Biochemist: The target is a helix-turn-helix transcriptional regulator from Alphaproteobacteria.

Target sequence: MSEAALDIAAGVALLRVLANPARLRIALLLLDGERPVGQIEAALSLRQPNLSQHLGELREAGLLVARREARAVFYQVAPGRPRQLLASLRHGLEGGPAVPPAAPPPVSAPRPPRRSAAAASFAVVSPGAG

Starting antibody Fv, numbered sequentially along each chain: VH: QVQLQQSGPRLVRPSQTLSLTCAISGDSVSSYLAFWNWIRQSPSRGLEWLGYTANMFGPRNDYAVSVKSRITVNPDTSRNQFTLQLNSVTPEDTALYYCARLDVRDMRYYWGQGTLVTVSS VL: QSALTQPASVSGSPGQSITISCTGTSSDIGRYNFVSWYQQHPDKAPKVLLYYLSNRASGVSSRFSGSKSGNTASLTISGLQAEDQADYHCSSTGSNLRLVFGGGTKLTVL

This is the structural model for those sequences.
Amino acid sequence: MSEAALDIAAGVALLRVLANPARLRIALLLLDGERPVGQIEAALSLRQPNLSQHLGELREAGLLVARREARAVFYQVAPGRPRQLLASLRHGLEGGPAVPPAAPPPVSAPRPPRRSAAAASFAVVSPGAG
Amino acid sequence: QVQLQQSGPRLVRPSQTLSLTCAISGDSVSSYLAFWNWIRQSPSRGLEWLGYTANMFGPRNDYAVSVKSRITVNPDTSRNQFTLQLNSVTPEDTALYYCARLDVRDMRYYWGQGTLVTVSS
Amino acid sequence: QSALTQPASVSGSPGQSITISCTGTSSDIGRYNFVSWYQQHPDKAPKVLLYYLSNRASGVSSRFSGSKSGNTASLTISGLQAEDQADYHCSSTGSNLRLVFGGGTKLTVL
């Protein structure tokens, strides 16, 4: 089995979207949970229409998802890898202890396995995983 | 506008491999904004998710526990499609099979037209 | 893995409002709101009505709405019409993107 290549182009596209102070603040705020646009606006002191533009760019990049309920629009961080990456980014930006690398997955027989179960966490920020 | 077109045989004998194809137009199977799913429906089990292939900053697959030992879902970038292979089928695998695209920007599933597959001698 | 719980059947008269429930867990519906609702008429494929809890798919009547309380999502159909008679399914996913379905609800319009 060949190892799949990391999608560098997708990673760069994501980073370019986050390379903006307002968009990064929005993404990090929403790691804490779903919020209506009015709460995002109040919490970050961001004004329309710039807030709507930033939310749209984050959604188009796959970092946020949105729903409408009555007259409110709610945003949340998209599930999966984007949420994991944002949580790791926040951890790094906050200056917490380095998180040890995850243990490598077990190697299938009959190859000589190289097993490593060295995973430890002293401060864990759990993404909202189901 | 994304469209999914399914193809594959409608009759498979027990112990053989069920193979279905889902052709994609209007999107790329390599998109990091999509998950490419297989779902089936039978009277006894209802709707049942089988698994997906996705490109989440590199290839990623996940499968339902109930079929994990027998299933493979593969992308085919050159033909812009993805496939289901389900090994060692029994009559209990008789079902309507659907492919479905999850759009991660709005969490909506877009379904193919369905393929009834009968597993019998 | 775990199934979502739906009532097996519900009924209503034309013009009434009805609600179909879909109960999951605090780790899926309770946490993320990634719930979809599908309408399925006999011998037809499921049609998406709602996705991400409350978003209505294009072309779907505003009589269909979705909401949640705790671990239970609800599909509400107002102004019930004869053509609403169908099977209704819910699905949910968590952050792992594994999709789980309810057992389905048969709606009868009396």

Structural biologist: All the structures and binding outcomes we discuss are computed, not measured.

Biochemist: Should VH M56W be avoided?

Structural biologist: Not necessarily; it's predicted to be neutral. Met56 in CDR-H2 rests against target Arg81. The larger tryptophan also reaches Pro82, to no evident advantage, so the starting design remains our reference.

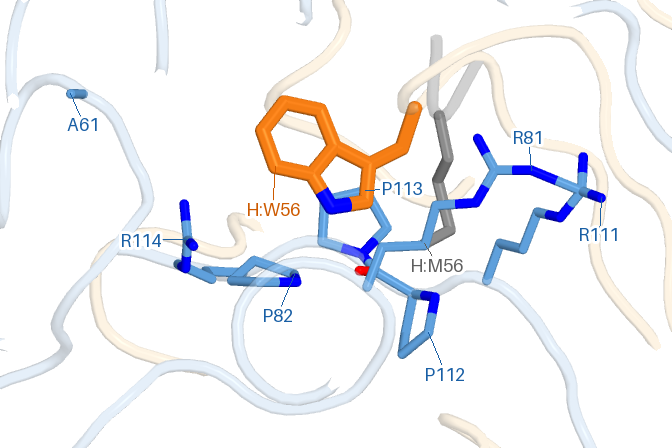
VH M56W near target Arg81 and Pro82, with the old side chain gray, the new one orange and target residues blue. These views use one predicted model apiece and draw its polar contacts as dashes; only those that persist from model to model count as bonds in the text.

Biochemist: Does the VL Y32F variant enhance binding?

Structural biologist: No, predicted binding is essentially unaltered. Either ring at this CDR-L1 position lies against target Arg83, and the hydrogen bond to target Gln76 comes from the binder's backbone, so the hydroxyl seems dispensable.

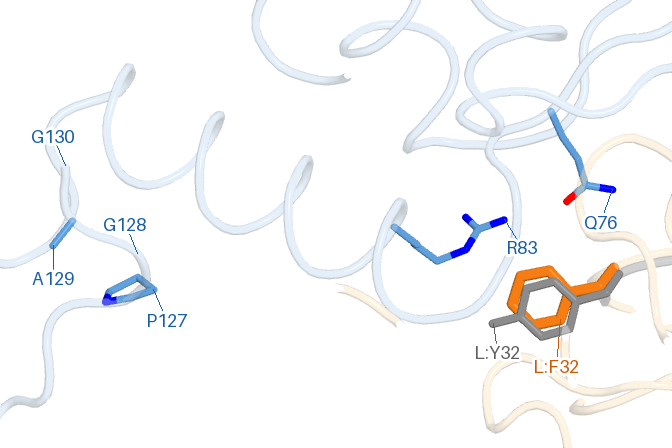
VL Y32F beside target Gln76 and Arg83.

Biochemist: Any binding benefit from VL Y52R?

Structural biologist: None. It's a severe predicted liability. Tyr52 in CDR-L2 covers the target strand from Val65 to Arg67 and hydrogen-bonds to Glu34 and Gln76. With arginine, the complex can't be placed reliably. A flexible, charged chain is probably a poor substitute for that flat ring.

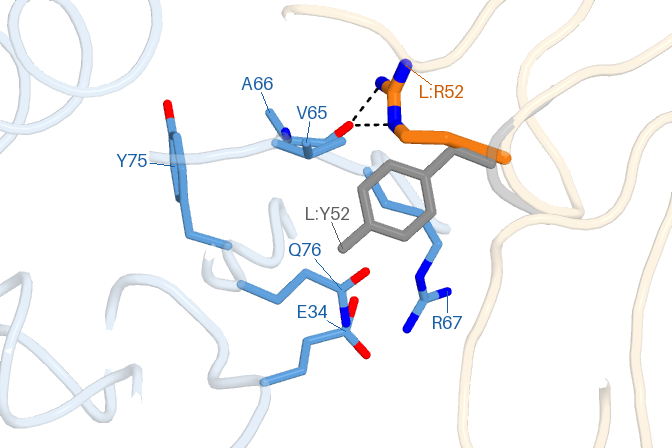
VL Y52R with target Glu34, Val65, Arg67 and Gln76.

Biochemist: Should VH Y32R/P59Q be avoided?

Structural biologist: No, it boosts predicted binding and becomes the reference. In CDR-H1, Arg32 keeps tyrosine's contact with target Ala10 and adds a salt bridge to Asp7. In CDR-H2, Pro59 only grazes the target, and Gln59 finds no lasting partner. The salt bridge plausibly outweighs VH Phe57 slipping off target Gly11 and Leu14, though neither swap is tested alone.

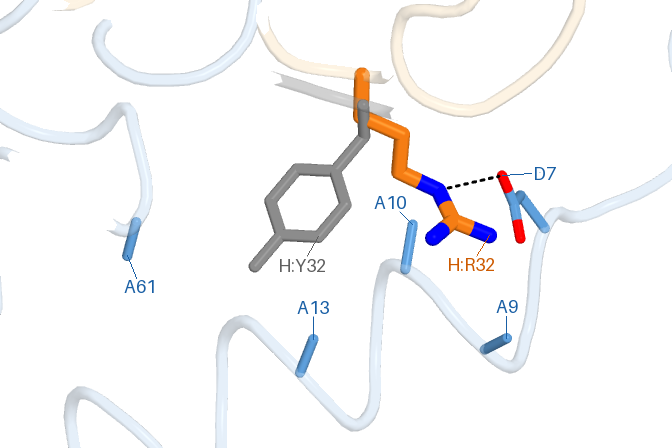
VH Y32R near target Asp7, Ala9 and Ala10.

Biochemist: Does VH G58L enhance binding?

Structural biologist: No, it reduces modelled binding. Gly58 in CDR-H2 just brushes target Asp7, whereas leucine lies along Ala5, Leu6 and Asp7. The binder shifts, and VH Met56 leaves target Arg81. Setting a greasy group against an acidic loop may cost more than the packing returns.

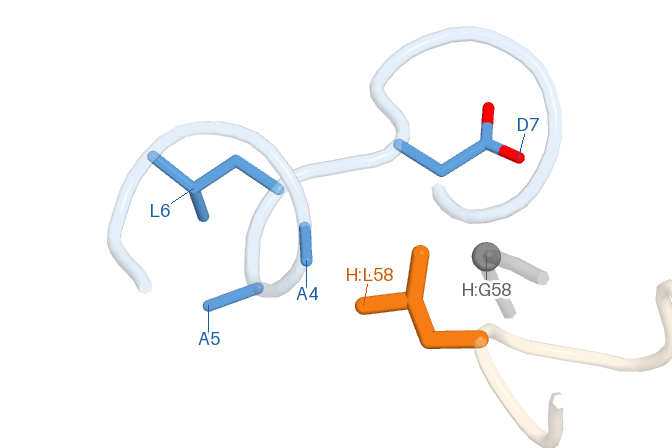
VH G58L alongside target Ala5, Leu6 and Asp7.

Biochemist: Any benefit from VL L97E?

Structural biologist: None. It's an expected liability. Leu97 in CDR-L3 sits against target Pro79. Glutamate instead meets Gly80 and hydrogen-bonds to the Arg81 backbone. That bond probably can't repay losing a nonpolar contact and drawing a charge out of water.

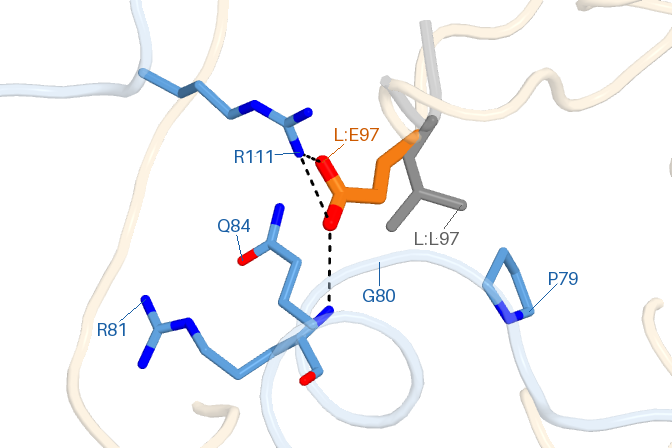
VL L97E near target Pro79, Gly80 and Arg81.

Biochemist: Should VL N55Q/T93I be avoided?

Structural biologist: Yes, predicted binding drops. Asn55 in CDR-L2 hydrogen-bonds to the target backbone at Ala66 and Arg68; the longer glutamine keeps only the Arg68 bond. Position 93 in CDR-L3 has no stable target contact either way. I suspect the lost bond, but contacts elsewhere also rearrange, and isoleucine could act indirectly.

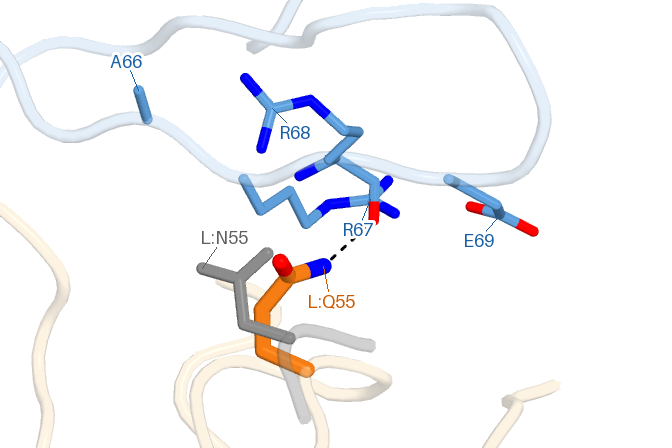
VL N55Q beside target Ala66, Arg67 and Arg68.

Biochemist: Does VH G58F with VL L53Q enhance binding?

Structural biologist: No, computed binding is about the same, so the reference stands. VH Phe58 reaches target Ala4 and Arg81, while VL Gln53 leans on target Arg67 as leucine does. VH Phe57 regains target Gly11 and Leu14 and adds a backbone hydrogen bond with Asp7, but VL Tyr32 loses its bond to target Gln76. Gains and losses may cancel.

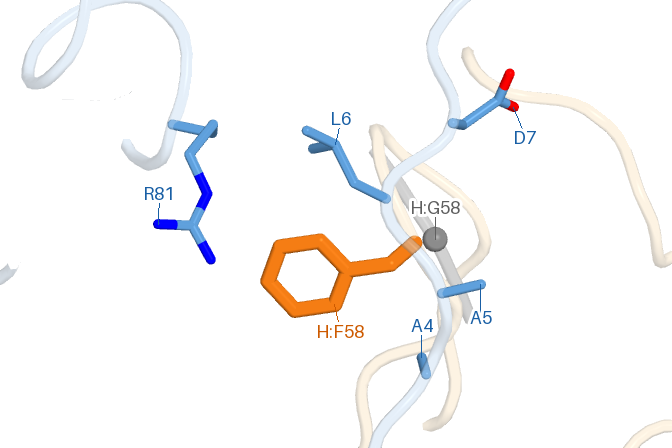
VH G58F with target Ala4, Asp7 and Arg81.

Biochemist: Any benefit from VH G58R?

Structural biologist: Yes, a predicted benefit, and this becomes the reference. Arginine reaches where glycine can't, touching target Ala4 and forming a salt bridge with Glu3. VH Phe57 gains the same contacts as in the previous variant, so charge pairing is the likelier reason arginine outperforms leucine and phenylalanine.

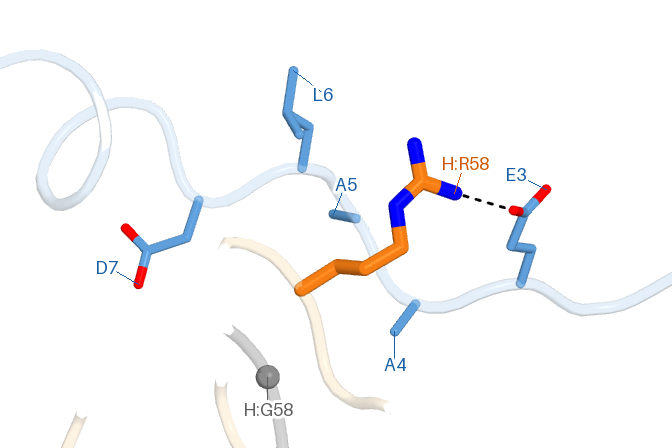
VH G58R near target Glu3 and Ala4.

Biochemist: Should VH F35Y be avoided?

Structural biologist: No, it improves modelled binding and joins the reference. Phe35 in CDR-H1 has no persistent target contact, and tyrosine merely skims target Gly80. VH Arg58 gains a hydrogen bond to the target's Ala4 backbone as the pose adjusts, but the direct contacts don't explain the improvement.

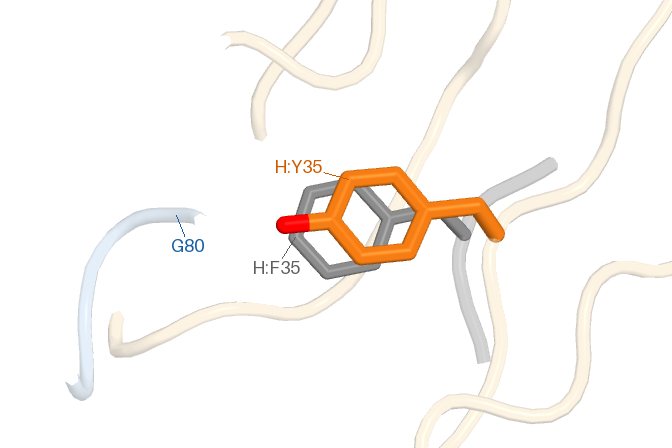
VH F35Y with target Gly80.

Biochemist: Does VH R32Y/Q59P enhance binding?

Structural biologist: No, it sharply reduces predicted binding. Restoring these starting residues removes the salt bridge to target Asp7 and the contact with Ala9, and VH Arg58 loses its hold on target Ala4. Position 59 hardly meets the target either way, which points toward Arg32, although proline could also constrain CDR-H2.

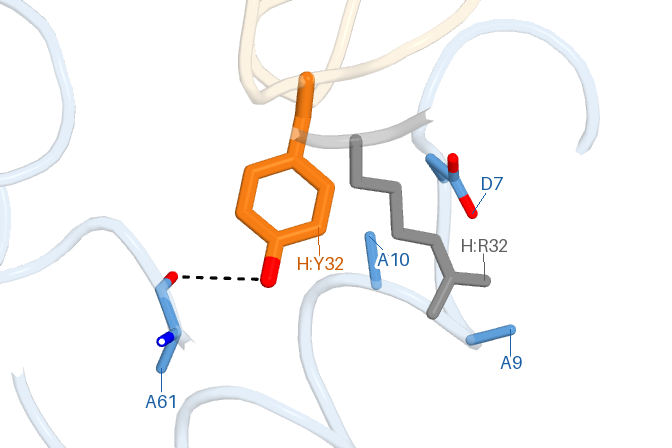
VH R32Y near target Asp7, Ala9 and Ala10.

Biochemist: Any benefit from VL Y32H?

Structural biologist: No predicted benefit, no harm, so tyrosine stays. Histidine gives up both the backbone hydrogen bond to target Gln76 and the packing against Arg83, suggesting that those contacts contribute little.

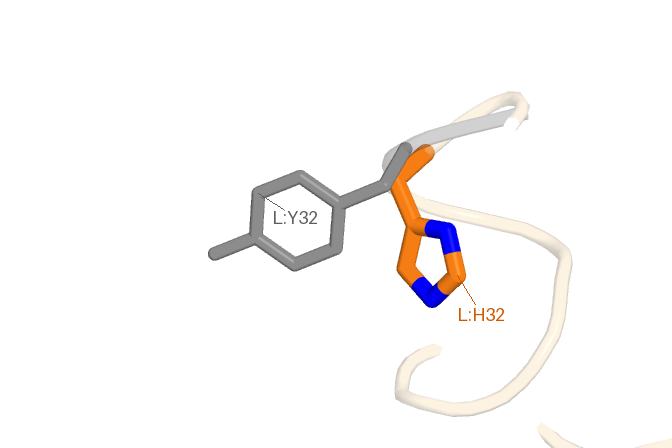
VL Y32H, with no target residue close enough to draw.

Biochemist: Should VL Y32R/Y52F be avoided?

Structural biologist: Yes, expected binding drops. VL Arg32 loses tyrosine's contacts, while Phe52 still covers the target strand but can't hydrogen-bond to Glu34 or Gln76. Since histidine at 32 sheds the same contacts harmlessly, the missing hydroxyl at 52 is the likelier cause, though arginine's charge may contribute.

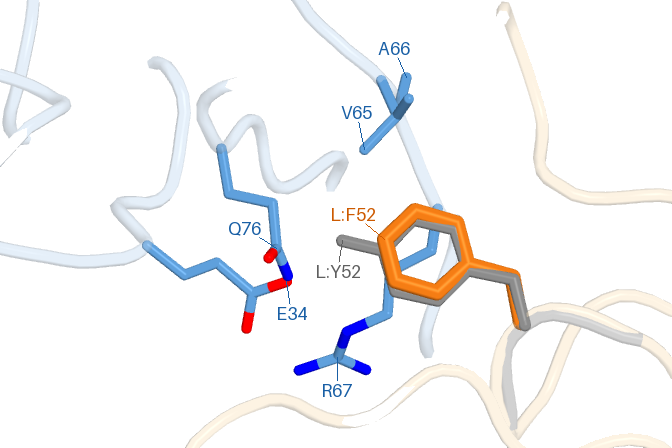
VL Y52F with target Glu34, Val65, Arg67 and Gln76.

Biochemist: Does VL S54N enhance binding?

Structural biologist: No, modelled binding hardly changes, and serine stays. Ser54 in CDR-L2 hydrogen-bonds to target Arg67 and the Arg68 backbone and touches Glu69; asparagine only grazes Arg68. The contacts don't explain why that loss is tolerated.

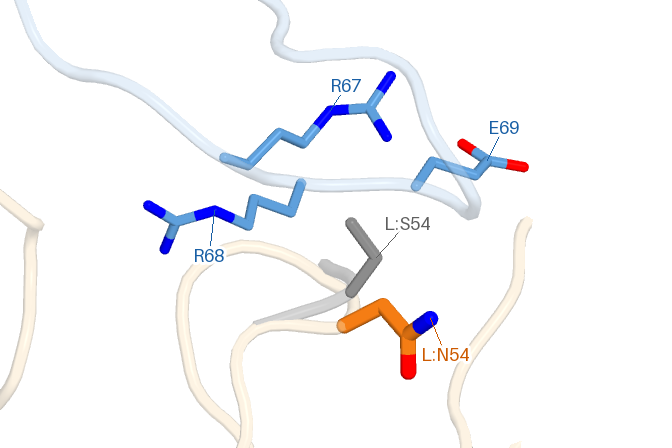
VL S54N beside target Arg67, Arg68 and Glu69.

Biochemist: Any benefit from VL Y52D?

Structural biologist: None. It's a major predicted liability, with no trustworthy pose to inspect. Aspartate is presumably too short to replace the ring on the target strand, and it would bring negative charge toward target Glu34.

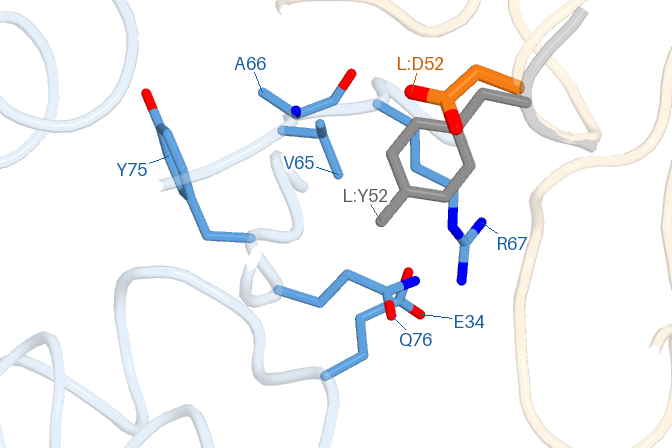
VL Y52D with target Glu34, Val65, Arg67 and Gln76.

Biochemist: Should VH F57W/R60Y be avoided?

Structural biologist: Yes, computed binding falls. Trp57 keeps most of phenylalanine's contacts but trades target Gly11 for Pro82. Tyr60, also in CDR-H2, still touches target Arg81 and removes a close pairing of positive charges, which ought to help. Tryptophan may fit the target helix less well, but the two effects can't be separated.

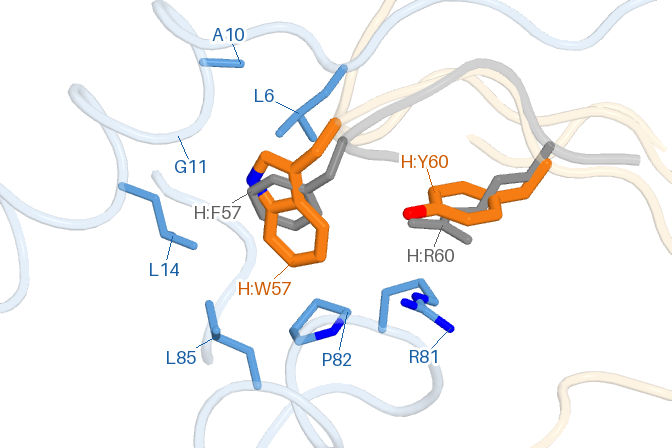
VH F57W/R60Y among target Ala10, Gly11, Leu14, Arg81, Pro82 and Leu85.

Biochemist: Which variant ranks best overall?

Structural biologist: The one carrying VH Y32R/F35Y/G58R/P59Q, with VL unchanged. It's predicted to bind far better than the start, and its interface is modelled with confidence.

Its sequence: VH: QVQLQQSGPRLVRPSQTLSLTCAISGDSVSSRLAYWNWIRQSPSRGLEWLGYTANMFRQRNDYAVSVKSRITVNPDTSRNQFTLQLNSVTPEDTALYYCARLDVRDMRYYWGQGTLVTVSS VL: QSALTQPASVSGSPGQSITISCTGTSSDIGRYNFVSWYQQHPDKAPKVLLYYLSNRASGVSSRFSGSKSGNTASLTISGLQAEDQADYHCSSTGSNLRLVFGGGTKLTVL

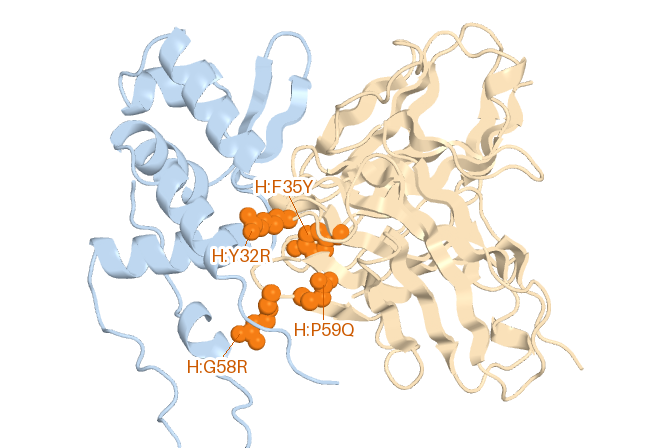
The whole final complex, with the target pale blue, the binder pale orange and side chains that differ from the start as orange spheres.

Biochemist: So what does this target want from a binder?

Structural biologist: The predictions favor arginines at VH 32 and 58, facing target Asp7 and Glu3, accompanied by VH Gln59 and Tyr35, whose roles are less clear. Along the target strand they favor VL Tyr52, apparently for both ring and hydroxyl, and probably a short amide at VL 55. Nonpolar patches seem to suit VL Leu97, on target Pro79, and VH Phe57, on target Ala10, Gly11 and Leu14. VH Arg105 pairs with target Glu60, and VH Met107 and VL Phe34 cover target Val65 and Pro79, though no swap tests these three.

The predictions argue most strongly against arginine or aspartate at VL 52, and also against glutamate at VL 97 and leucine at VH 58. VH 56, VL 32 and VL 54 tolerate the single swaps tried, without gain. Overall, matching the target's local chemistry appears to matter more than adding contacts.